# Holding a Greasy Helix Beside a Polar Strand Edge: Notes on a Two-Helix Minibinder

The target is a SIS domain-containing protein. The site poses a mixed problem: one helix offers a stripe of leucine and aromatic side chains edged with acids and glutamines, while nearby strands and loops bring polar groups, exposed backbone and scattered arginines. A binder must bury the grease without leaving charges unpaired. Every structure and every binding effect here is computed, taken from a structure prediction model's scoring of the interface; nothing is measured.

Target sequence: MRWEHLFADLEYQLAELEQAQDRSELADAERVAVGAVRLVERLAGSVGSPIRIGLSSGGAASGVLIRAGVDWLLVNESHGVDLMVSHAAVNFVEGLRAATGAAPSGIATKLDFRRALRAVARDRSPVTVSLGGGGEIAGTLDRVGADFIEVAVHAPWESRRSAAVQSVVTVPLAAVEVVRARPLG

Starting binder, 64 residues: MSEETRRRLERLIRLMFRNAELAIRLLAEAKRNGGSSRELLREIKRAIEMAKENYEGIIEILSQ

Co-folded model of the target and the binder:
Amino acid sequence: MRWEHLFADLEYQLAELEQAQDRSELADAERVAVGAVRLVERLAGSVGSPIRIGLSSGGAASGVLIRAGVDWLLVNESHGVDLMVSHAAVNFVEGLRAATGAAPSGIATKLDFRRALRAVARDRSPVTVSLGGGGEIAGTLDRVGADFIEVAVHAPWESRRSAAVQSVVTVPLAAVEVVRARPLG
Amino acid sequence: MSEETRRRLERLIRLMFRNAELAIRLLAEAKRNGGSSRELLREIKRAIEMAKENYEGIIEILSQ
């Protein structure tokens, strides 16, 4: 096999993907022009792209959109931290592409914000929880209930040790704006 | 060939392999996910271009 053959084949494959992306973006732009597109479809179409999110607290979150869930977004911040953003906390999004994707349906709707947070709690990863009214809580998620979380408060990014826990706070899910955690894998 | 030229040749070969492998891996990712993003497509293009540049450098050295 010659290297020239390999490069030509790779370029051909890329060109096919580019043409498919062009067709998809044209179709999506037409749907936007006629007012048929929902925000969740715009978010799904921008998975893999950098975005900036304006939050209800007045703060902002930025990074690459990894997952557009039914009620949350997973965003990878530039230094290896994942942001789990509640849909309810989103005031605006910058950087959405023209392409659209399918809204979460079927089994995909089962991975909601609570289940994503439950995975973080099971992993016992340290988190920072940002609140819609302002402020942050650093600690570990001890429990995720039906409409609340419990956070064992301790120093940021440290392991949860019983002796290092300063307090345990209960936070309604409706008050949670963003949870920062190490990427789950 | 000089020692400097040999070192350059070895580096170009190593880089060409790495860039080609990256392009192959990213193309497979784009196909497996049933869709791609402009960012992923740009990364693939860059990897291919860099691999081709490495290859051209290798050919230039070997043709002297």

In the starting model, binder helix 1 places Met16 and Phe17 against the target's Trp3, and Ile24 and Leu27 against its Leu10. Helix 2 adds Leu41, Ile44 and Ile48 around the target's Leu14, with Tyr55 beside Trp3 and Phe7. This is the first working design.

## The greasy seam around Leu10 and Phe7

The first mutant carries tyrosine in place of Leu27, arginine in place of Ser37 and glutamine in place of Glu39. Leu27 rests on the target's Leu10 and Gln13; the other two have no steady contact. Binding of the target by this binder is predicted to deteriorate, and the working design stays. The model finds no placement it trusts, so new contacts cannot be read. Tyrosine's bulk and polar hydroxyl may suit the Leu10 pocket poorly.

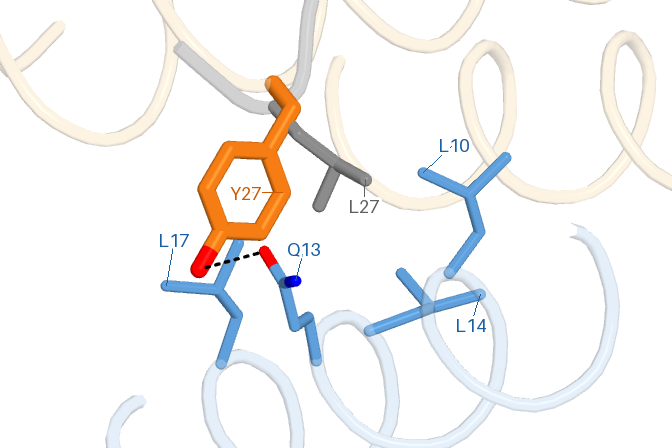
Tyrosine (orange) in place of Leu27 (gray), with the target's Leu10, Gln13, Leu14 and Leu17 in blue. Only one of the repeated predictions is pictured each time, with dashes for its possible hydrogen bonds; a bond that most other predictions lack is treated as absent in the text.

The second mutant puts histidine in place of Leu27, phenylalanine in place of Ile48 and valine in place of Lys52. Ile48 lies among the target's Leu10, Glu11 and Leu14; Lys52 covers Phe7 and forms a salt bridge with Glu11. Once these substitutions are made, the binder is expected to grip the target far more loosely than the working design, which is kept. Again no reliable placement emerges. Valine cannot pair with Glu11, which probably contributes.

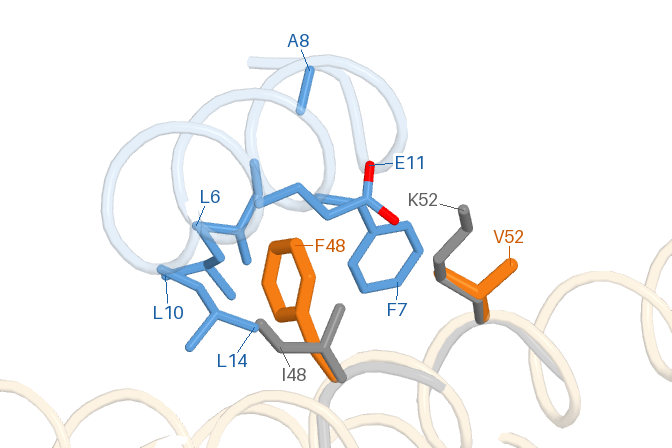
Phenylalanine in place of Ile48 and valine in place of Lys52, laid onto the earlier pose, near the target's Phe7, Leu10, Glu11 and Leu14.

The third mutant has threonine in place of Ile24, leucine in place of Lys31 and valine in place of Ala51. These residues touch, in turn, the target's Leu10, Gln13 (with a hydrogen bond) and Phe7. Our model estimates that the trio greatly diminishes binding; nothing is carried forward. The pose is too uncertain to interpret, though leucine cannot replace the hydrogen bond to Gln13.

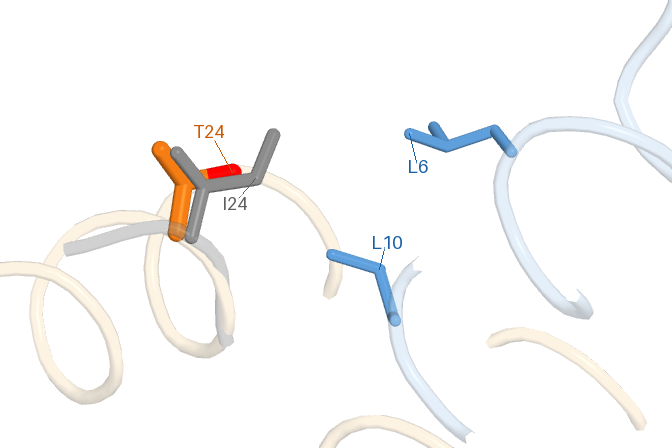
Threonine in place of Ile24, laid onto the earlier pose, with the target's Leu6 and Leu10.

## Helix 2, from Glu18 to the strand edge

The next mutant combines alanine in place of Ser36, arginine in place of Lys45, valine in place of Glu49 and arginine in place of Glu56. Ser36 grazes the target's Leu17 and Gln21, Lys45 lies on Leu14, and the two glutamates touch nothing steadily. After these substitutions, the binder is predicted to hold the target more tightly, and all four enter the working design. Arg45 keeps Leu14 and adds a salt bridge with Glu18, a plausible source of the gain. Val49 and Arg56 still lack steady contacts, while the binder's unchanged Ala30 now meets Leu17.

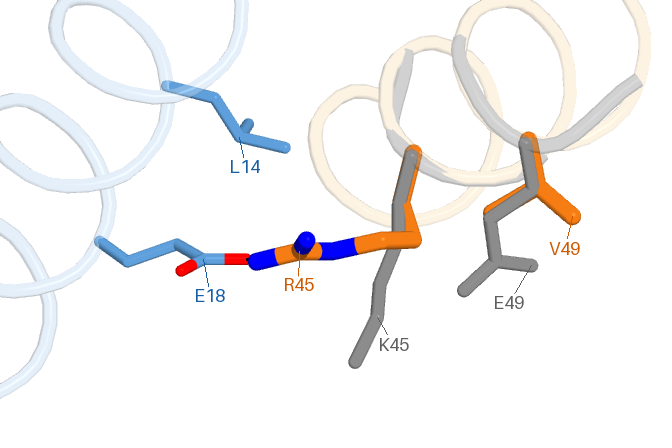
Arginine in place of Lys45 and valine in place of Glu49, near the target's Leu14 and Glu18.

Now serine replaces Arg42, glutamate replaces Met50 and tyrosine replaces Glu53. None of the old residues has a steady partner. Change: these three together. Predicted effect on the binder's hold on the target: much tighter, so all three are kept. The pose shifts. Tyr53 settles among the target's Ile66, Leu74, Asn76, Asp82, Pro183 and Gly185, with a hydrogen bond to Asp82; Glu50 pairs with Arg67; Ser42 hydrogen-bonds to the backbone of Ala102. The binder's Arg38 leaves Asp22 for Thr100. An aromatic ring with a polar tip seems well matched to this mixed surface, but the three shares cannot be separated.

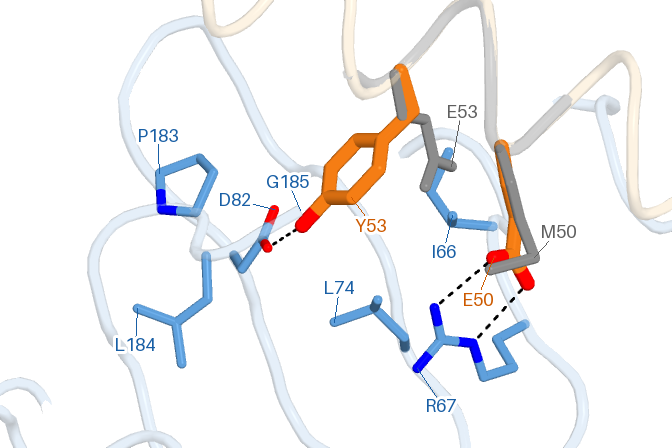
Tyrosine in place of Glu53 and glutamate in place of Met50, the old binder laid onto the new pose, near the target's Ile66, Arg67, Leu74, Asp82 and Pro183.

## The middle and end of helix 2

This mutant has aspartate in place of Glu4, histidine in place of Lys52 and isoleucine in place of Arg56. Glu4 has no steady contact, Lys52 holds the target's Phe7 and Glu11, and Arg56 grazes Asn76. As a result, predicted affinity falls sharply, and the working design is unchanged. His52 still touches Phe7 but loses the Glu11 salt bridge, and Ile56 touches nothing steadily. The pose also moves, returning Arg38 to Asp22. Losing a dependable positive charge opposite Glu11 is a likely factor.

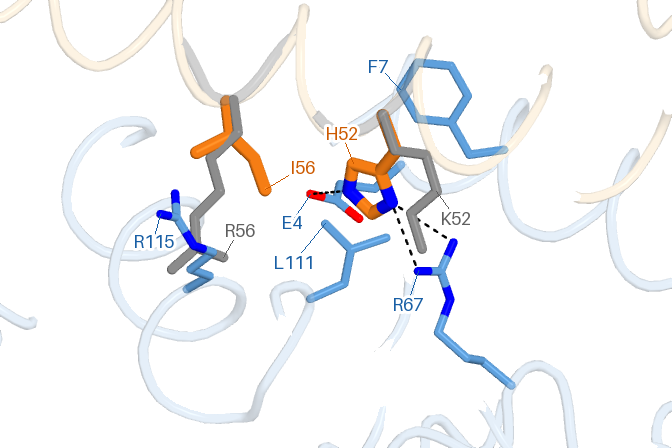
Histidine in place of Lys52 and isoleucine in place of Arg56, the old binder laid onto the new pose, near the target's Glu4, Phe7 and Arg67.

Next come isoleucine in place of Phe17, glycine in place of Ala30 and glutamine in place of Arg46. Phe17 lies on the target's Trp3, Ala30 on Leu17, and Arg46 grazes Ala102. Binding of the target by this binder is predicted to improve, and the substitutions are carried forward. Ile17 and Gly30 touch their old partners more lightly, whereas Gln46 gains a hydrogen bond to the backbone of Ile66. Elsewhere, the binder's Glu4 pairs with Arg182 and Leu12 reaches Gly185. Glutamine's polar side chain suits exposed backbone, which may help.

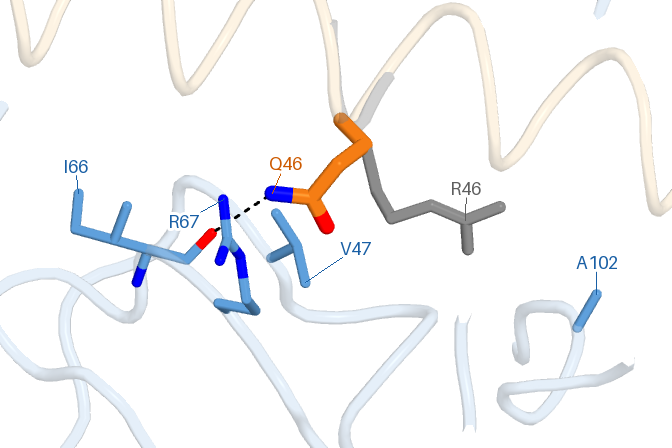
Glutamine in place of Arg46, near the target's Val47, Ile66, Arg67 and Ala102.

Another mutant takes valine in place of Leu27, threonine in place of Ser42 and arginine in place of Lys52. Leu27 now spans the target's Leu10, Gln13 and Leu14; Ser42 holds Ala102, and Lys52 holds Phe7 and Glu11. Once these are made, the binder is expected to grip the target about as tightly as the working design, which stays in place. Val27 keeps only Gln13, but the binder's Ala23 and Ile24 move onto Leu10. Thr42 retains its hydrogen bond, and Arg52 retains both partners, as its matching charge would suggest.

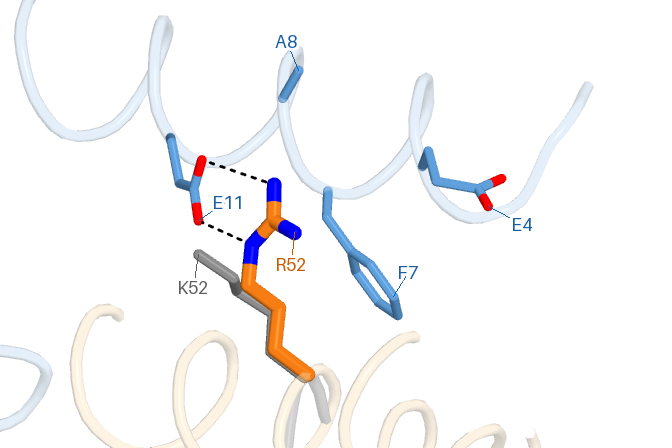
Arginine in place of Lys52, near the target's Glu4, Phe7, Ala8 and Glu11.

## Leu27, Leu41 and Glu50

Here isoleucine replaces Leu27, proline replaces Glu39 and glycine replaces Glu50. Glu39 only grazes the target's Ala102, while Glu50 pairs with Arg67. Our model estimates that this set strongly weakens binding, and none of it is kept. Ile27 trades Leu14 for Leu17, and Gly50 leaves Arg67 unpaired. Proline and glycine both tend to disrupt helices, a probable burden on helix 2.

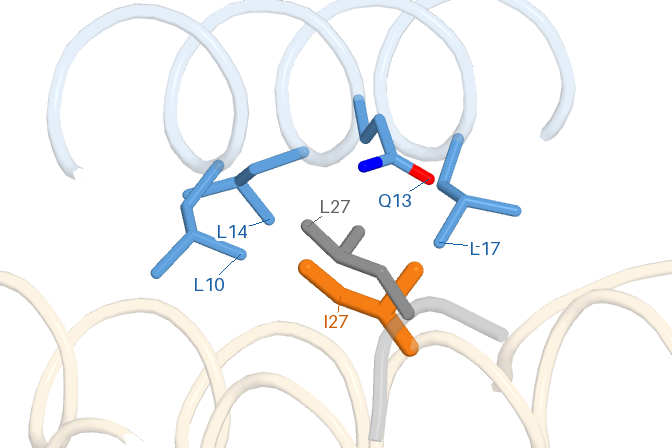
Isoleucine in place of Leu27, near the target's Leu10, Gln13, Leu14 and Leu17.

Isoleucine in place of Leu27 returns, now with alanine in place of Leu41 and alanine in place of Glu50. Leu41 covers the target's Leu17, Glu18 and Gln21. After these substitutions, the binder is predicted to hold the target more loosely, so the working design remains. Ala41 reaches only Glu18, and Ala50 has no steady partner. The smaller, uncharged side chains plausibly give up both greasy cover and the pairing with Arg67.

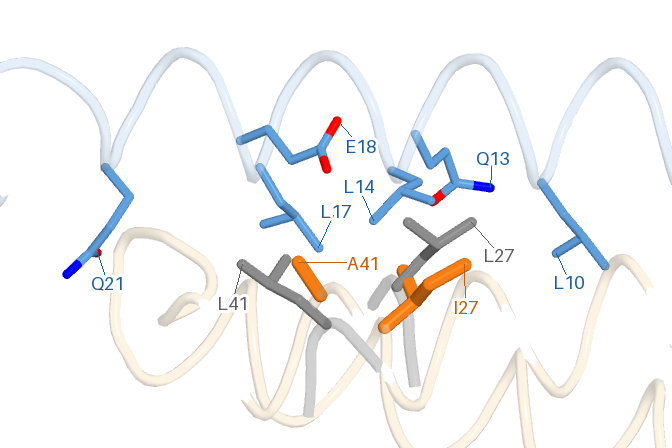
Isoleucine in place of Leu27 and alanine in place of Leu41, near the target's Leu10, Leu14, Leu17, Glu18 and Gln21.

## The Arg182 corner and the Leu14 patch

This mutant carries leucine in place of Arg8, serine in place of Ile44 and glutamine in place of Asn54. Arg8 lies along the target's Arg182, despite the like charge, and hydrogen-bonds to the backbone of Pro183; Ile44 covers Leu14; Asn54 grazes Gly185. Change: all three. Predicted effect on the binder's hold: much looser, and nothing is adopted. Leu8 and Gln54 have no steady contact, and Ser44 merely brushes Leu14. Lost hydrogen bonding at one end and lost grease at the other are likely causes.

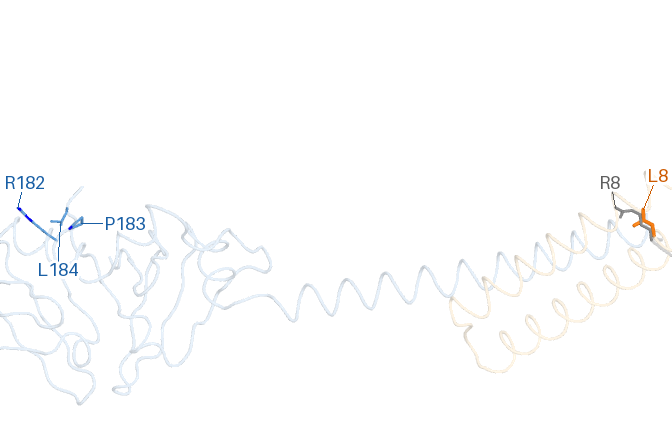
Leucine in place of Arg8, near the target's Arg182, Pro183 and Leu184.

Methionine in place of Glu39, threonine in place of Ile44, methionine in place of Gln46 and serine in place of Val49 come together next. Gln46 hydrogen-bonds to the backbone of the target's Ile66, and Val49 lies on Val47, Gly48 and Ile66. As a result, predicted affinity drops by a large margin; the working design stands. Thr44 still meets Leu14, but Met46 only skims Arg67 and Ser49 touches nothing steadily. The pose shifts too. Polarity seems to be lost where backbone needs it and added where grease needs cover.

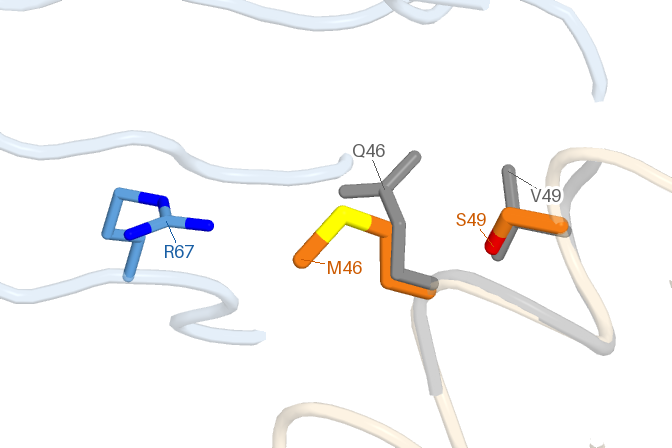
Serine in place of Val49 and methionine in place of Gln46, the old binder laid onto the new pose, near the target's Arg67.

The following mutant has methionine in place of Arg8, valine in place of Ile24, tryptophan in place of Gly35 and arginine in place of Ala36. Ile24 grazes the target's Leu10, Ala36 grazes Leu17 and Gln21, and Gly35 has no steady contact. Binding is predicted to deteriorate badly, and the four are set aside. Met8 still lies on Arg182 but loses its hydrogen bond to Pro183. Val24 behaves like its predecessor, Trp35 finds no partner, and Arg36 gains Leu17 and Ala20. That missing hydrogen bond may matter, though the contacts alone hardly explain so large a fall.

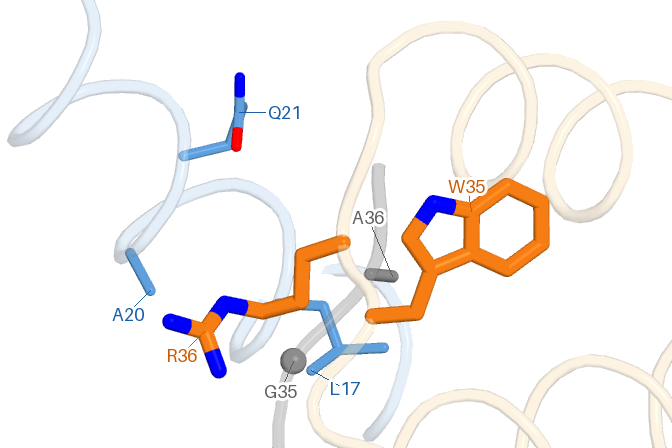
Arginine in place of Ala36 and tryptophan in place of Gly35, near the target's Leu17, Ala20 and Gln21.

## The charged rim and the Ala102 loop

Leucine in place of Met16, methionine in place of Glu39 and phenylalanine in place of Arg45 form the next mutant. Met16 covers the target's Trp3 and Phe7. Arg45 lies on Leu14 and Val47 and pairs with Glu18, though Arg97 sits uncomfortably near. Once these are made, the binder is expected to hold the target far more loosely than the working design, which is retained. No trustworthy pose results. Phenylalanine cannot pair with Glu18, a reasonable partial explanation.

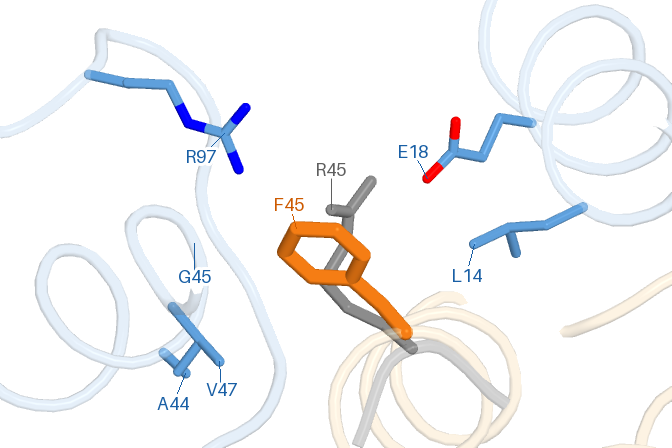
Phenylalanine in place of Arg45, near the target's Leu14, Glu18, Val47 and Arg97.

Phenylalanine in place of Ser42, valine in place of Ala51 and lysine in place of Glu60 follow. Ser42 serves the target's Ala102, Ala51 lies on Phe7, and Glu60 grazes Ser78, His79 and Gly80. Our model estimates a large loss of binding, and no substitution is kept. Phe42 moves to Ala44 and gives up the hydrogen bond to Ala102's backbone, which its side chain cannot make. Val51 keeps Phe7, and Lys60 finds Pro183, but Met16 loses Phe7.

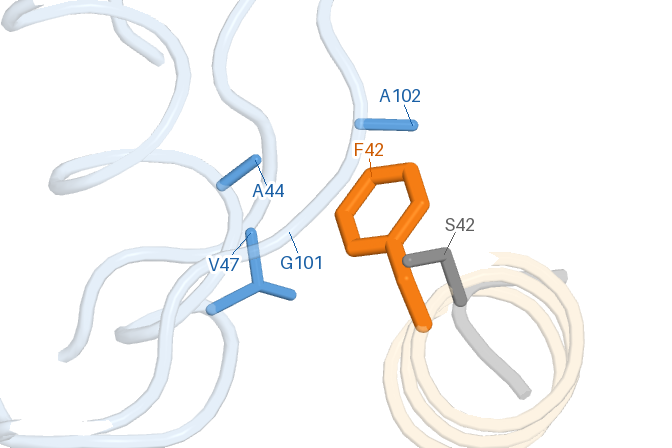
Phenylalanine in place of Ser42, near the target's Ala44, Val47, Gly101 and Ala102.

This mutant pairs isoleucine in place of Leu27 with aspartate in place of Glu39 and glutamine in place of Arg56. Arg56 now hydrogen-bonds to the target's Asn76. After these substitutions, the binder is predicted to hold the target less tightly, and the working design is unchanged. Ile27 again swaps Leu14 for Leu17, Asp39 still grazes Ala102, and Gln56 only brushes Asn76. The binder's Leu15 also loses Gly185. The weaker hold on Asn76 may contribute.

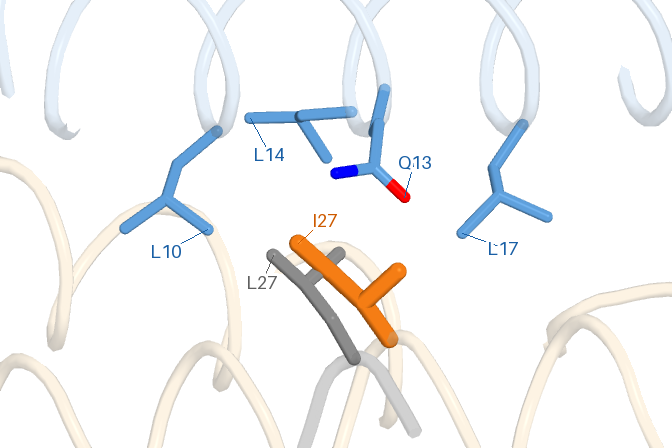
Isoleucine in place of Leu27, near the target's Leu10, Gln13, Leu14 and Leu17.

The overall best is therefore the design that first carried Ile17, Gly30 and Gln46, predicted to bind far better than the starting binder.

Final binder sequence: MSEETRRRLERLIRLMIRNAELAIRLLAEGKRNGGASRELLSEIRQAIVEAKYNYRGIIEILSQ

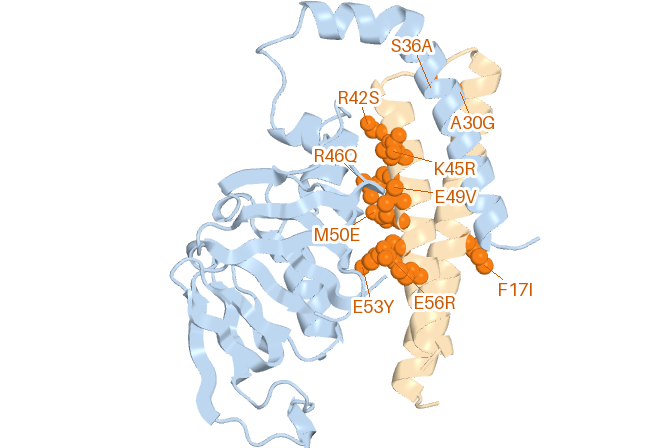
The whole final complex, target pale blue and binder pale orange, with side chains that differ from the start as orange spheres.

## What this target wants from a binder

The predictions favor a greasy core flanked by matched polar groups. Against the target's Leu10, Leu14 and Leu17, binder positions 27, 41, 44 and 48 want aliphatic side chains. Leucine is the safest choice at 27: valine appears in a mutant that holds level, isoleucine only in weaker ones. Met16, Ala51 and Tyr55 cover Trp3 and Phe7, and valine at 51 appears only in losing sets.

Around that core, charge should be matched. Position 52 favors lysine or arginine opposite Glu11, position 45 arginine opposite Glu18, and position 50 glutamate opposite Arg67. Toward the strands, Tyr53 offers a ring plus a hydrogen bond to Asp82, and Val49 covers Val47 and Ile66. Exposed backbone calls for polar side chains able to hydrogen-bond: serine or threonine at 42, glutamine at 46 and arginine at 8.

What to avoid is grease where a charge or hydrogen bond is being met, small polar residues in place of Ile44, and helix breakers in the middle of helix 2. Position 39 is a caution: every replacement there sits in a losing set, yet Glu39 hardly meets the target, so its role stays open. Since substitutions were always tested in groups, these are preferences, not proven single-residue effects.